Nanobody variants against an arsenate reductase

The target was an arsenate reductase from Alphaproteobacteria, a type of enzyme that converts arsenate to arsenite.

Target sequence: MQNTDVIIYHNPRCATSRNVVGLVRAMGYEPHIIEYLKTPPTPEMLLWLANRANVSIREFLRTKEPAYKKQGLDDETLPDDVIASKMHDYPELINRPIVVCPKGVQLCRPAEKVTNLLILPEE

Starting nanobody: QVQLQESGGGLVQPGGSLRLSCAASGFTFSNYWTNWVRQAPGEGREWVSSINPGGDGTYYADSVKGRFTIARDNVKNTLYLLMDSLKSDDTAVYYCARVDPGYSGGPATAYSWGQGTQVTVSS

Modelled complex:
């Protein structure tokens, strides 16, 4: 058994995000960490993540952020590409952690959701 | 050398309770996430529960949530699993497990395991 790619879009100041990183490691994986506040995913990547997760991109929004209202994201009629562009420009809008592996993509809130994406390594 | 020893398994009726213990030695127990993993006859290993080093972050598989409680005593170097409302589906060998340190550049593939303790829930 070799590399199983696990990518985590991570905020180190977020307890849930830290707990998912720790849990992924505890389950035997070393995740590739993207600190999305420093390296925001492109609008195209955000759309891809939502499509792969089989959810609306709005599932990845932090609606409590001041930017949510200030950037007009409470308008439910906005097209997805506009939403993704705003999330790229204001990455604090991106909810976390988002976990990517061969099995799929999921927003792992609460942290236990990551266990649906991972299987313990065989030994 | 890392040692993990499980105990507390046994035969119990459906609806019954058991407390499993795992005595840890040969490493700084309080620095590690630790896990309970189970294996039913003819099946792969199934993650059951994890606990962070400090003991305040606990995580459970959906199949056991609300019925099982993981705990640790960092003074006695002991991991616990309190199992309530046991069902026949809980019949398995239960292992205490830790991911080995020093793995880098890829997913971790090695665990330290105990010998396991058998839990049998028979109707």
């Amino acid at each position: 058994m070799q590399n199983t790619d696990v990518i985590i879009y991570h905020n180190p100041r977020c307890a849930t995000s830290r707990n998912v990183v720790g849990l992924v490691r505890a389950m035997g994986y070393e995740p590739h960490i993207i600190e999305y506040l420093k390296t925001p995913p492109t609008p195209e990547m955000l759309l891809w993540l939502a499509n792969r997760a089989n959810v609306s991109i709005r599932e990845f929004l932090r609606t409590k952020e001041p930017a949510y209202k200030k950037q007009g994201l409470d308008d439910e009629t906005l097209p997805d590409d506009v939403i993704a562009s705003k999330m790229h420009d204001y990455p604090e809008l991106i909810n976390r952690p988002i976990v990517v592996c061969p099995k799929g993509v999921q927003l792992c809130r609460p942290a236990e959701k990551v266990t649906n994406l991972l299987i313990l390594p065989e030994e | 050398q890392v040692q993990l020893q499980e105990s507390g398994g046994g035969l119990v009726q459906p609806g019954g309770s058991l407390r499993l213990s795992c005595a840890a030695s040969g490493f700084t127990f309080s620095n590690y996430w630790t896990n309970w993993v189970r294996q039913a006859p003819g099946e792969g290993r199934e993650w059951v529960s994890s606990i962070n080093p400090g003991g305040d972050g606990t995580y459970y598989a959906d199949s056991v949530k609300g019925r099982f409680t993981i705990a640790r005593d960092n003074v006695k170097n002991t991991l616990y699993l309190l199992m309530d409302s046991l069902k026949s589906d809980d019949t398995a060998v239960y292992y205490c497990a830790r991911v080995d340190p020093g793995y880098s550049g890829g997913p971790a593939t090695a665990y330290s395991w105990g010998q396991g303790t058998q839990v049998t829930v028979s109707s």

The site comprised the target helix around Leu23 and Ala26, the loop after it, and a neighboring patch including Glu112, Thr115 and Leu120. The nanobody initially covered the helix and patch with Trp33 (CDR1), Tyr59 (CDR2), Val99 (CDR3) and framework residues Val37, Trp47 and Lys65, while CDR3 reached the loop at target Gly28.

All structures and outcomes were computed, and none was measured. Numbering is sequential along each chain and follows no antibody scheme. Every mutation was in the nanobody, and each variant was built from and compared with the current lead.

1. Tyr103Lys+Pro107Arg was predicted to boost binding. In CDR3, Pro107 had rested against target Asn3, whereas Arg107 formed a salt bridge with target Asp5 and a backbone hydrogen bond with target Glu30. Nanobody Trp113 also gained a hydrogen bond to target Glu123. Position 103 had no lasting contact before or after, but the two mutations were not tested separately. Both were carried forward in the current lead.

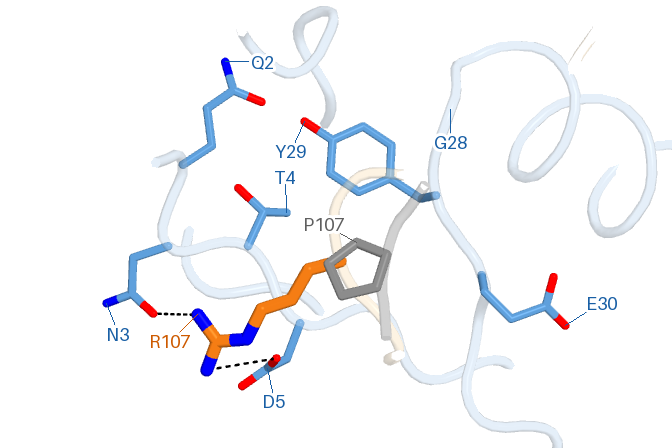
Pro107Arg is shown with the old side chain gray, the new one orange and target residues blue, including Asn3, Asp5 and Glu30. Each close-up shows one of several predicted models, with close polar atoms joined by dashes; only those that persist from model to model count as bonds in the text.

2. Thr28Asn left predicted binding unchanged. Neither small polar side chain engaged the target from this CDR1 position, which probably explains the indifference. The mutation was not kept.

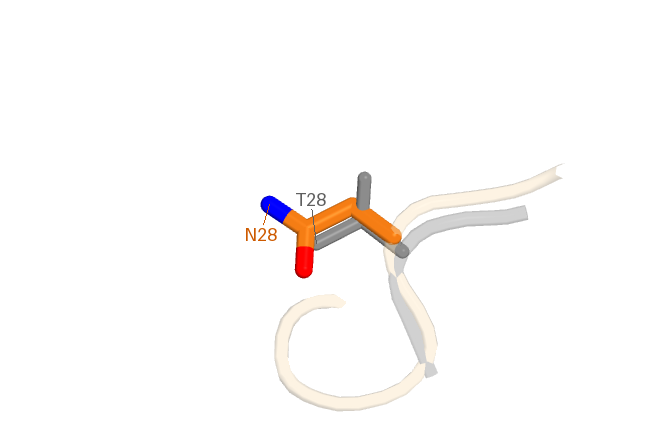
Thr28Asn is shown with no target residue near enough to draw.

3. Trp33Leu was predicted to bind far more weakly. The CDR1 tryptophan had lain across Asn19, Gly22, Leu23 and Ala26 of the target helix, and the variant could not be placed reliably. Glycine and alanine leave a shallow surface that suits a broad, flat ring, and leucine was probably too small to cover it.

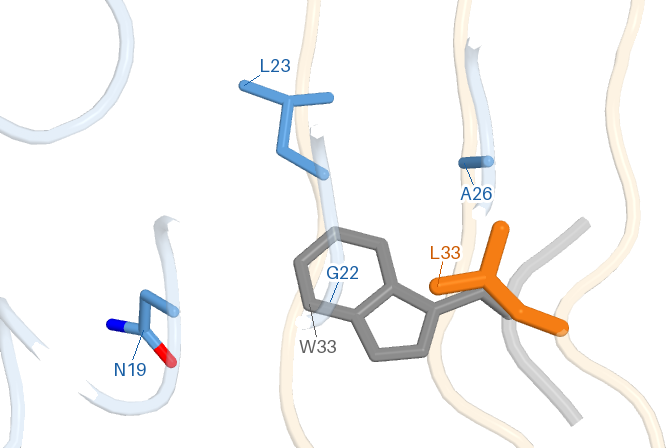
Trp33Leu is shown beside target Asn19, Gly22, Leu23 and Ala26.

4. With Asn31Asp, predicted binding stayed about the same. This CDR1 position made no persistent contact as either the amide or the acid, so the added charge apparently had no partner. The current lead stood.

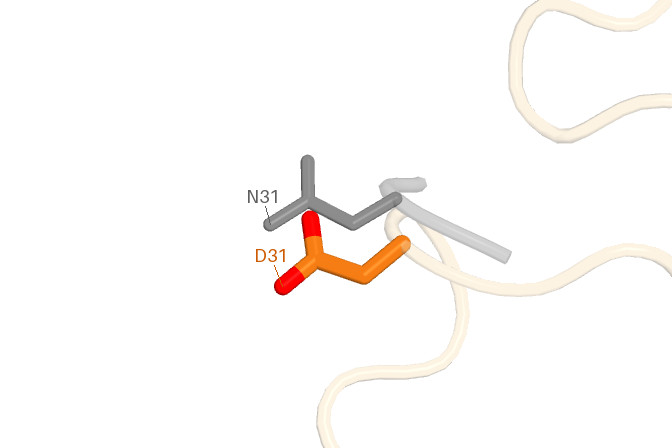
Asn31Asp is shown without target residues, none being close enough.

5. Thr109Arg was expected to bind about as well as the current lead. The CDR3 threonine had hydrogen bonded to target Gly28. Arginine kept the backbone bond, spread over target Arg25, Tyr29 and Glu30, and formed a salt bridge with that glutamate. Its charge also sat near that of Arg25, while nanobody Trp33 lost target Asn19 and nanobody Tyr111 lost target Leu120. Gains and losses may have cancelled, and the mutation was dropped.

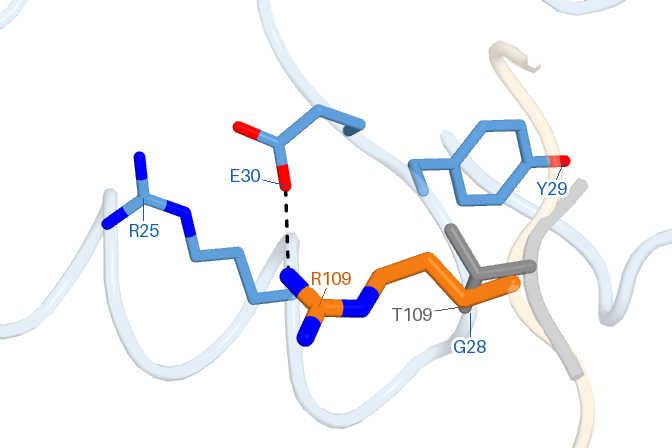
Thr109Arg is shown with target Arg25, Gly28, Tyr29 and Glu30.

6. Gly106Asp+Arg107Glu was predicted to diminish binding greatly. Nanobody Gly106 had made no lasting contact, but Arg107 had bonded to target Asp5 and Glu30. No trustworthy complex emerged for the variant. Repulsion between the new CDR3 carboxylates and this acidic surface was a plausible cause, though neither mutation could be blamed alone.

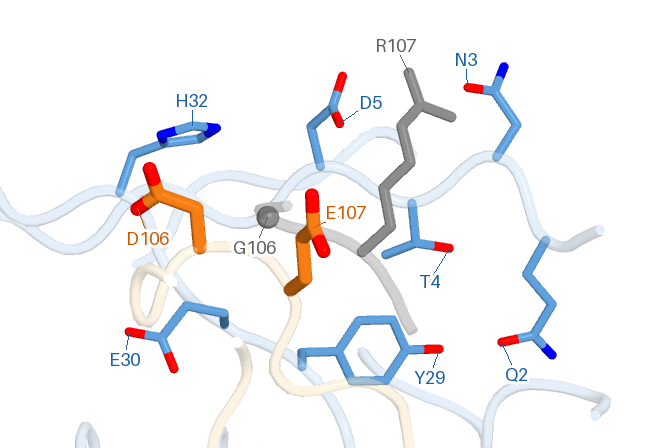
Gly106Asp+Arg107Glu is overlaid on the earlier pose, with target residues including Asp5, Glu30 and His32.

7. Predicted binding was sharply reduced by Ser50Asp. The CDR2 serine had only grazed target Leu23 and Ala26, and the variant's placement was uncertain. A larger, charged group beside these nonpolar residues would probably lose its water without gaining a partner.

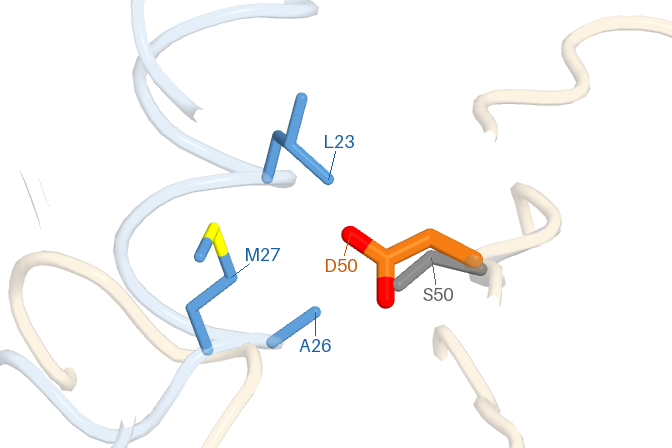
Ser50Asp is overlaid on the earlier pose beside target Leu23, Ala26 and Met27.

8. Gly106Arg made no appreciable difference to predicted binding. Where the CDR3 glycine had no regular partner, arginine brushed target Glu30, and nanobody Arg107 gained contact with target Thr4. These additions seemed too marginal to matter, and the current lead was retained.

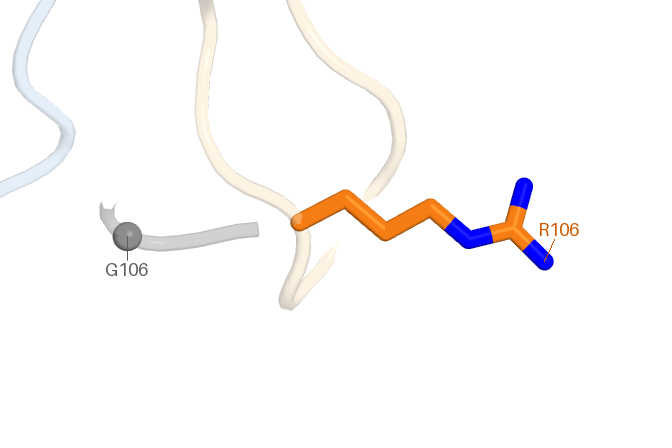
Gly106Arg is shown with the old binder overlaid on the new pose and no target residue near enough to draw.

9. Gly106Leu was expected to be a weaker binder. Unlike glycine, leucine settled against target Thr4, Tyr29 and Pro121. However, the nanobody shifted, losing the contact of its Tyr111 with target Leu120 and the hydrogen bond of its Trp113 to target Glu123. Accommodating leucine apparently cost more than its packing returned.

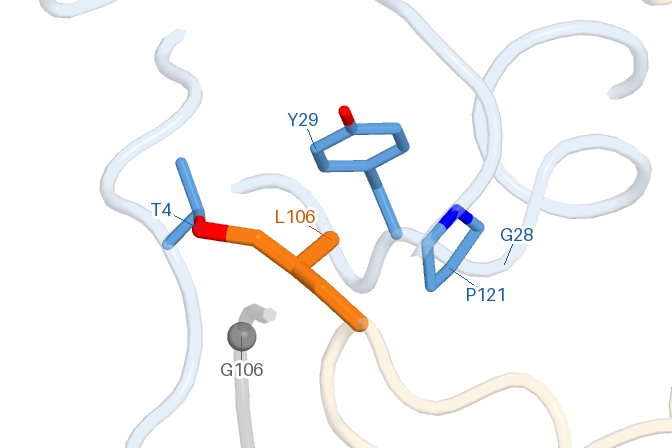
Gly106Leu is shown with target Thr4, Gly28, Tyr29 and Pro121, the old binder overlaid on the new pose.

10. Trp33Ser greatly reduced predicted binding. Serine offered little to replace the ring that had covered the target helix from Asn19 to Ala26, and no dependable arrangement was found. As with leucine, lost surface coverage was the likely reason.

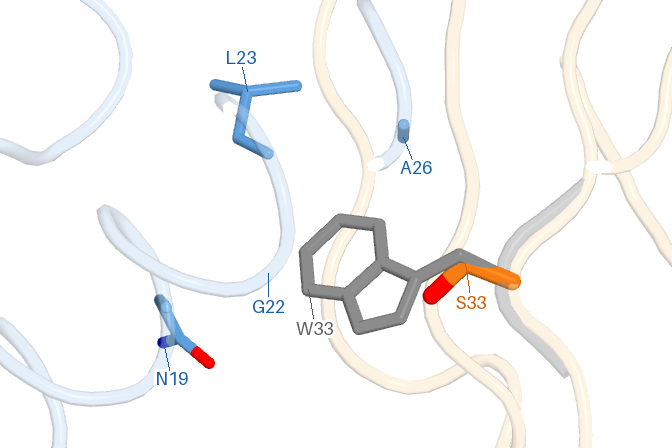
Trp33Ser is overlaid on the earlier pose with target Asn19, Gly22, Leu23 and Ala26.

11. Predicted binding was unchanged by Arg107Tyr. The salt bridge to target Asp5 and backbone bond to target Glu30 gave way to packing against target Thr4. Nanobody Arg45 also lost its salt bridge with target Glu123. The Asp5 pairing therefore appeared dispensable, perhaps because aromatic packing compensated. Arginine stayed in the current lead.

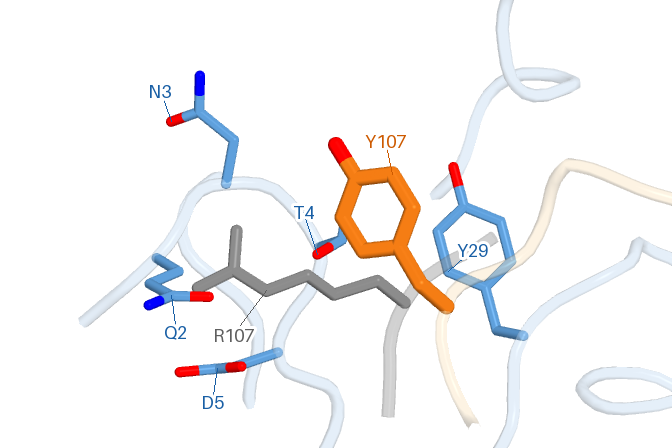
Arg107Tyr is shown with target residues including Thr4, Asp5 and Tyr29.

12. Trp33Leu+Thr109Asn was expected to be a much weaker binder. The original residues had contacted the target helix and target Gly28, respectively, and the variant's contacts could not be established. Trp33Leu alone had caused a comparable setback, so the effect of Thr109Asn remained unknown.

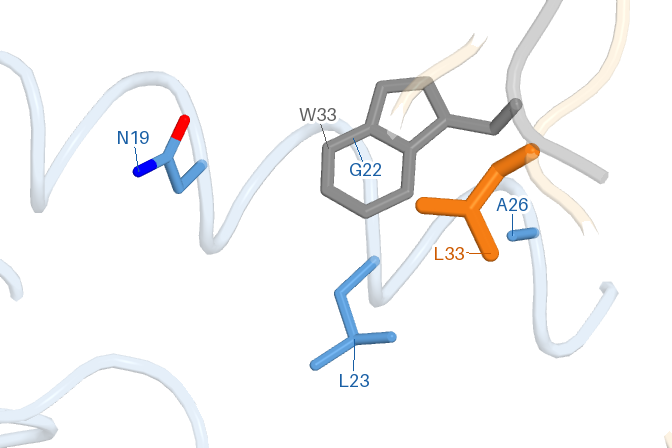
Trp33Leu from this pair is shown against target Asn19, Gly22, Leu23 and Ala26.

13. Trp33Leu+Tyr59Val was predicted to bind far more weakly. Besides the tryptophan, it removed the CDR2 ring that had spanned target Leu23, Ala111 and Glu112, and the complex was poorly defined. Valine has less reach than tyrosine, but Trp33Leu could have accounted for the result by itself.

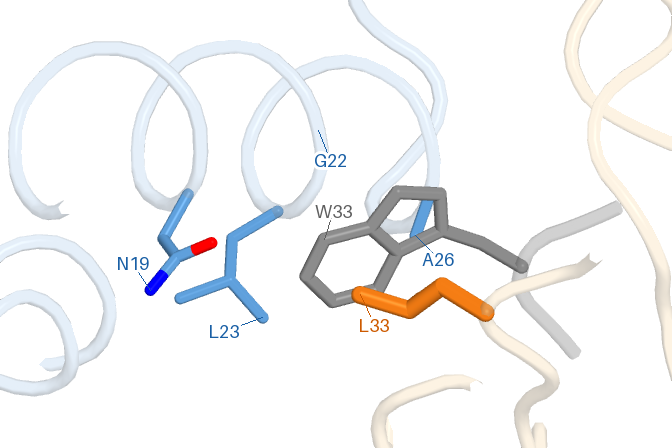
Target Asn19, Gly22, Leu23 and Ala26 are drawn around this variant's Trp33Leu.

14. With Trp33Thr+Asn52Tyr, predicted binding fell steeply. Nanobody Trp33 had covered the helix, while Asn52 in CDR2 had lightly touched target Asn19. The variant found no convincing position on the target. An aromatic ring at 52 evidently did not substitute for the one removed at 33, although its own effect was not isolated.

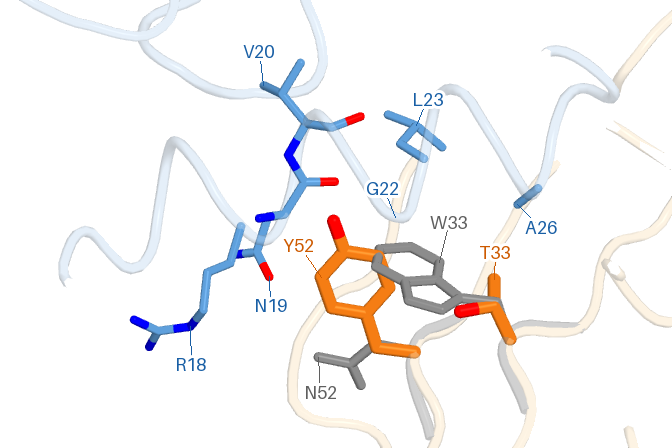
Trp33Thr+Asn52Tyr is overlaid on the earlier pose, with target residues including Arg18, Asn19, Gly22 and Leu23.

15. Arg107Asp was predicted to diminish binding. Aspartate lost the bonds to target Asp5 and Glu30 without forming stable replacements, and nanobody Trp113 lost its hydrogen bond to target Glu123. Since neutral tyrosine had been tolerated, the likely problem was a short, negative side chain facing an acidic surface, more than the loss of positive charge.

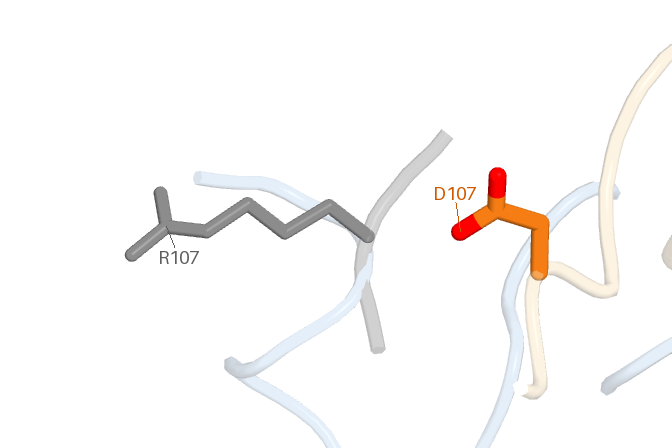
Arg107Asp is shown with the old binder overlaid on the new pose and no target residue in drawing range.

16. Tyr111Arg was predicted to bind far more tightly. The CDR3 tyrosine had hydrogen bonded to the backbone of target Ala26, Met27 and Gly28 and leaned on those residues and Leu120, whereas arginine held no consistent contact. The nanobody shifted, so that the backbones of its Gly102 and Gly105 bonded to target Glu30 and its Ser104 bonded to target His32. Its Trp33, Val37 and Arg45 lost contact with target Ala26, Leu120 and Glu123, respectively. Arginine's own contacts could not explain the gain, but removing tyrosine may have let CDR3 settle more favorably. This variant became the current lead.

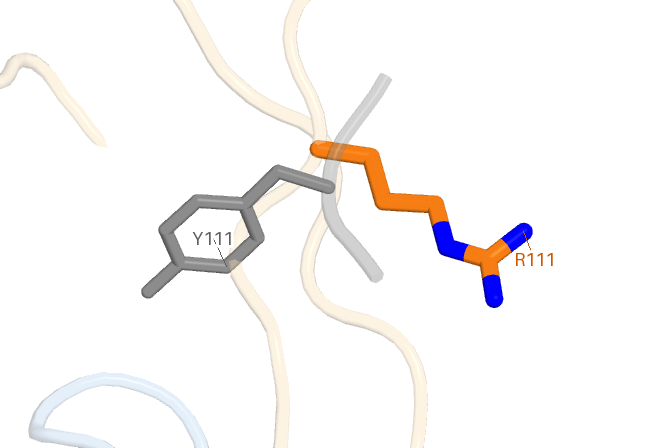
Tyr111Arg is shown with the old binder overlaid on the new pose and no target residue close enough to include.

17. Gly102His reduced predicted binding. The CDR3 glycine had bonded to target Glu30 through its backbone, and histidine both hydrogen bonded to and rested against that residue. The pose moved, bringing nanobody Asp100 and Thr109 to target Arg25 and the backbone of nanobody Arg107 to target Glu30. Meanwhile, nanobody Asn35, Ser104 and Gly105 lost hydrogen bonds to target Ala26, His32 and Glu30, respectively. The added bulk probably disturbed a better arrangement, and glycine was retained.

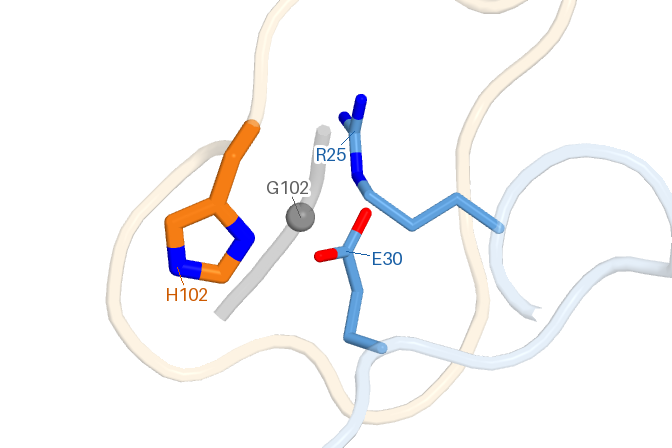
Gly102His is shown with target Arg25 and Glu30.

The best design was variant 16, carrying Tyr103Lys+Pro107Arg+Tyr111Arg. It was expected to be a far stronger binder than the starting nanobody, with moderate confidence in its modelled interface.

Final nanobody: QVQLQESGGGLVQPGGSLRLSCAASGFTFSNYWTNWVRQAPGEGREWVSSINPGGDGTYYADSVKGRFTIARDNVKNTLYLLMDSLKSDDTAVYYCARVDPGKSGGRATARSWGQGTQVTVSS

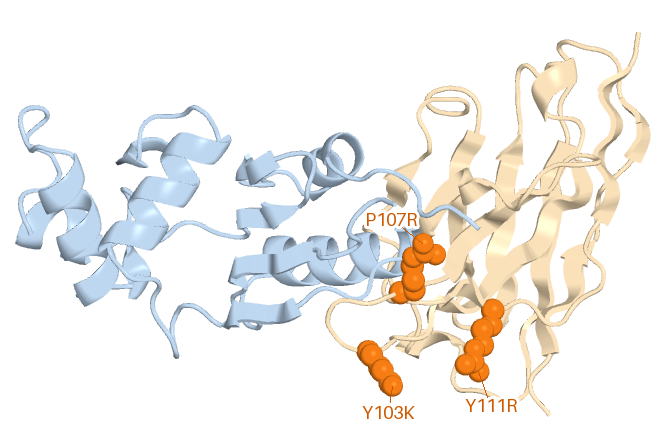
The whole final complex is shown with the target pale blue, the nanobody pale orange and side chains that differ from the start as orange spheres.

Against this target, the predictions favored a broad aromatic surface over the helix. Nanobody Trp33 covered target Asn19, Gly22 and Leu23, and every variant lacking it fared far worse. Beside it, nanobody Trp47 met target Met27, Thr115 and Leu120, and nanobody Tyr59 met target Leu23, Ala111 and Glu112, although neither ring was tested alone. Small, neutral serine was preferred to aspartate at nanobody position 50.

The predictions also favored a CDR3 lying closely along the target from Gly28 to His32, hydrogen bonded through its small residues Gly102, Ser104, Gly105, Gly106 and Ala108. This arrangement came with arginine in place of tyrosine at 111. Position 107 accepted arginine or tyrosine in the earlier pose, and the arginine finally reached target Pro121 and Glu122. The changes to avoid were smaller residues at 33, acids at 50 or 107, and histidine at 102 or leucine at 106, both of which gained local contacts while the design lost others.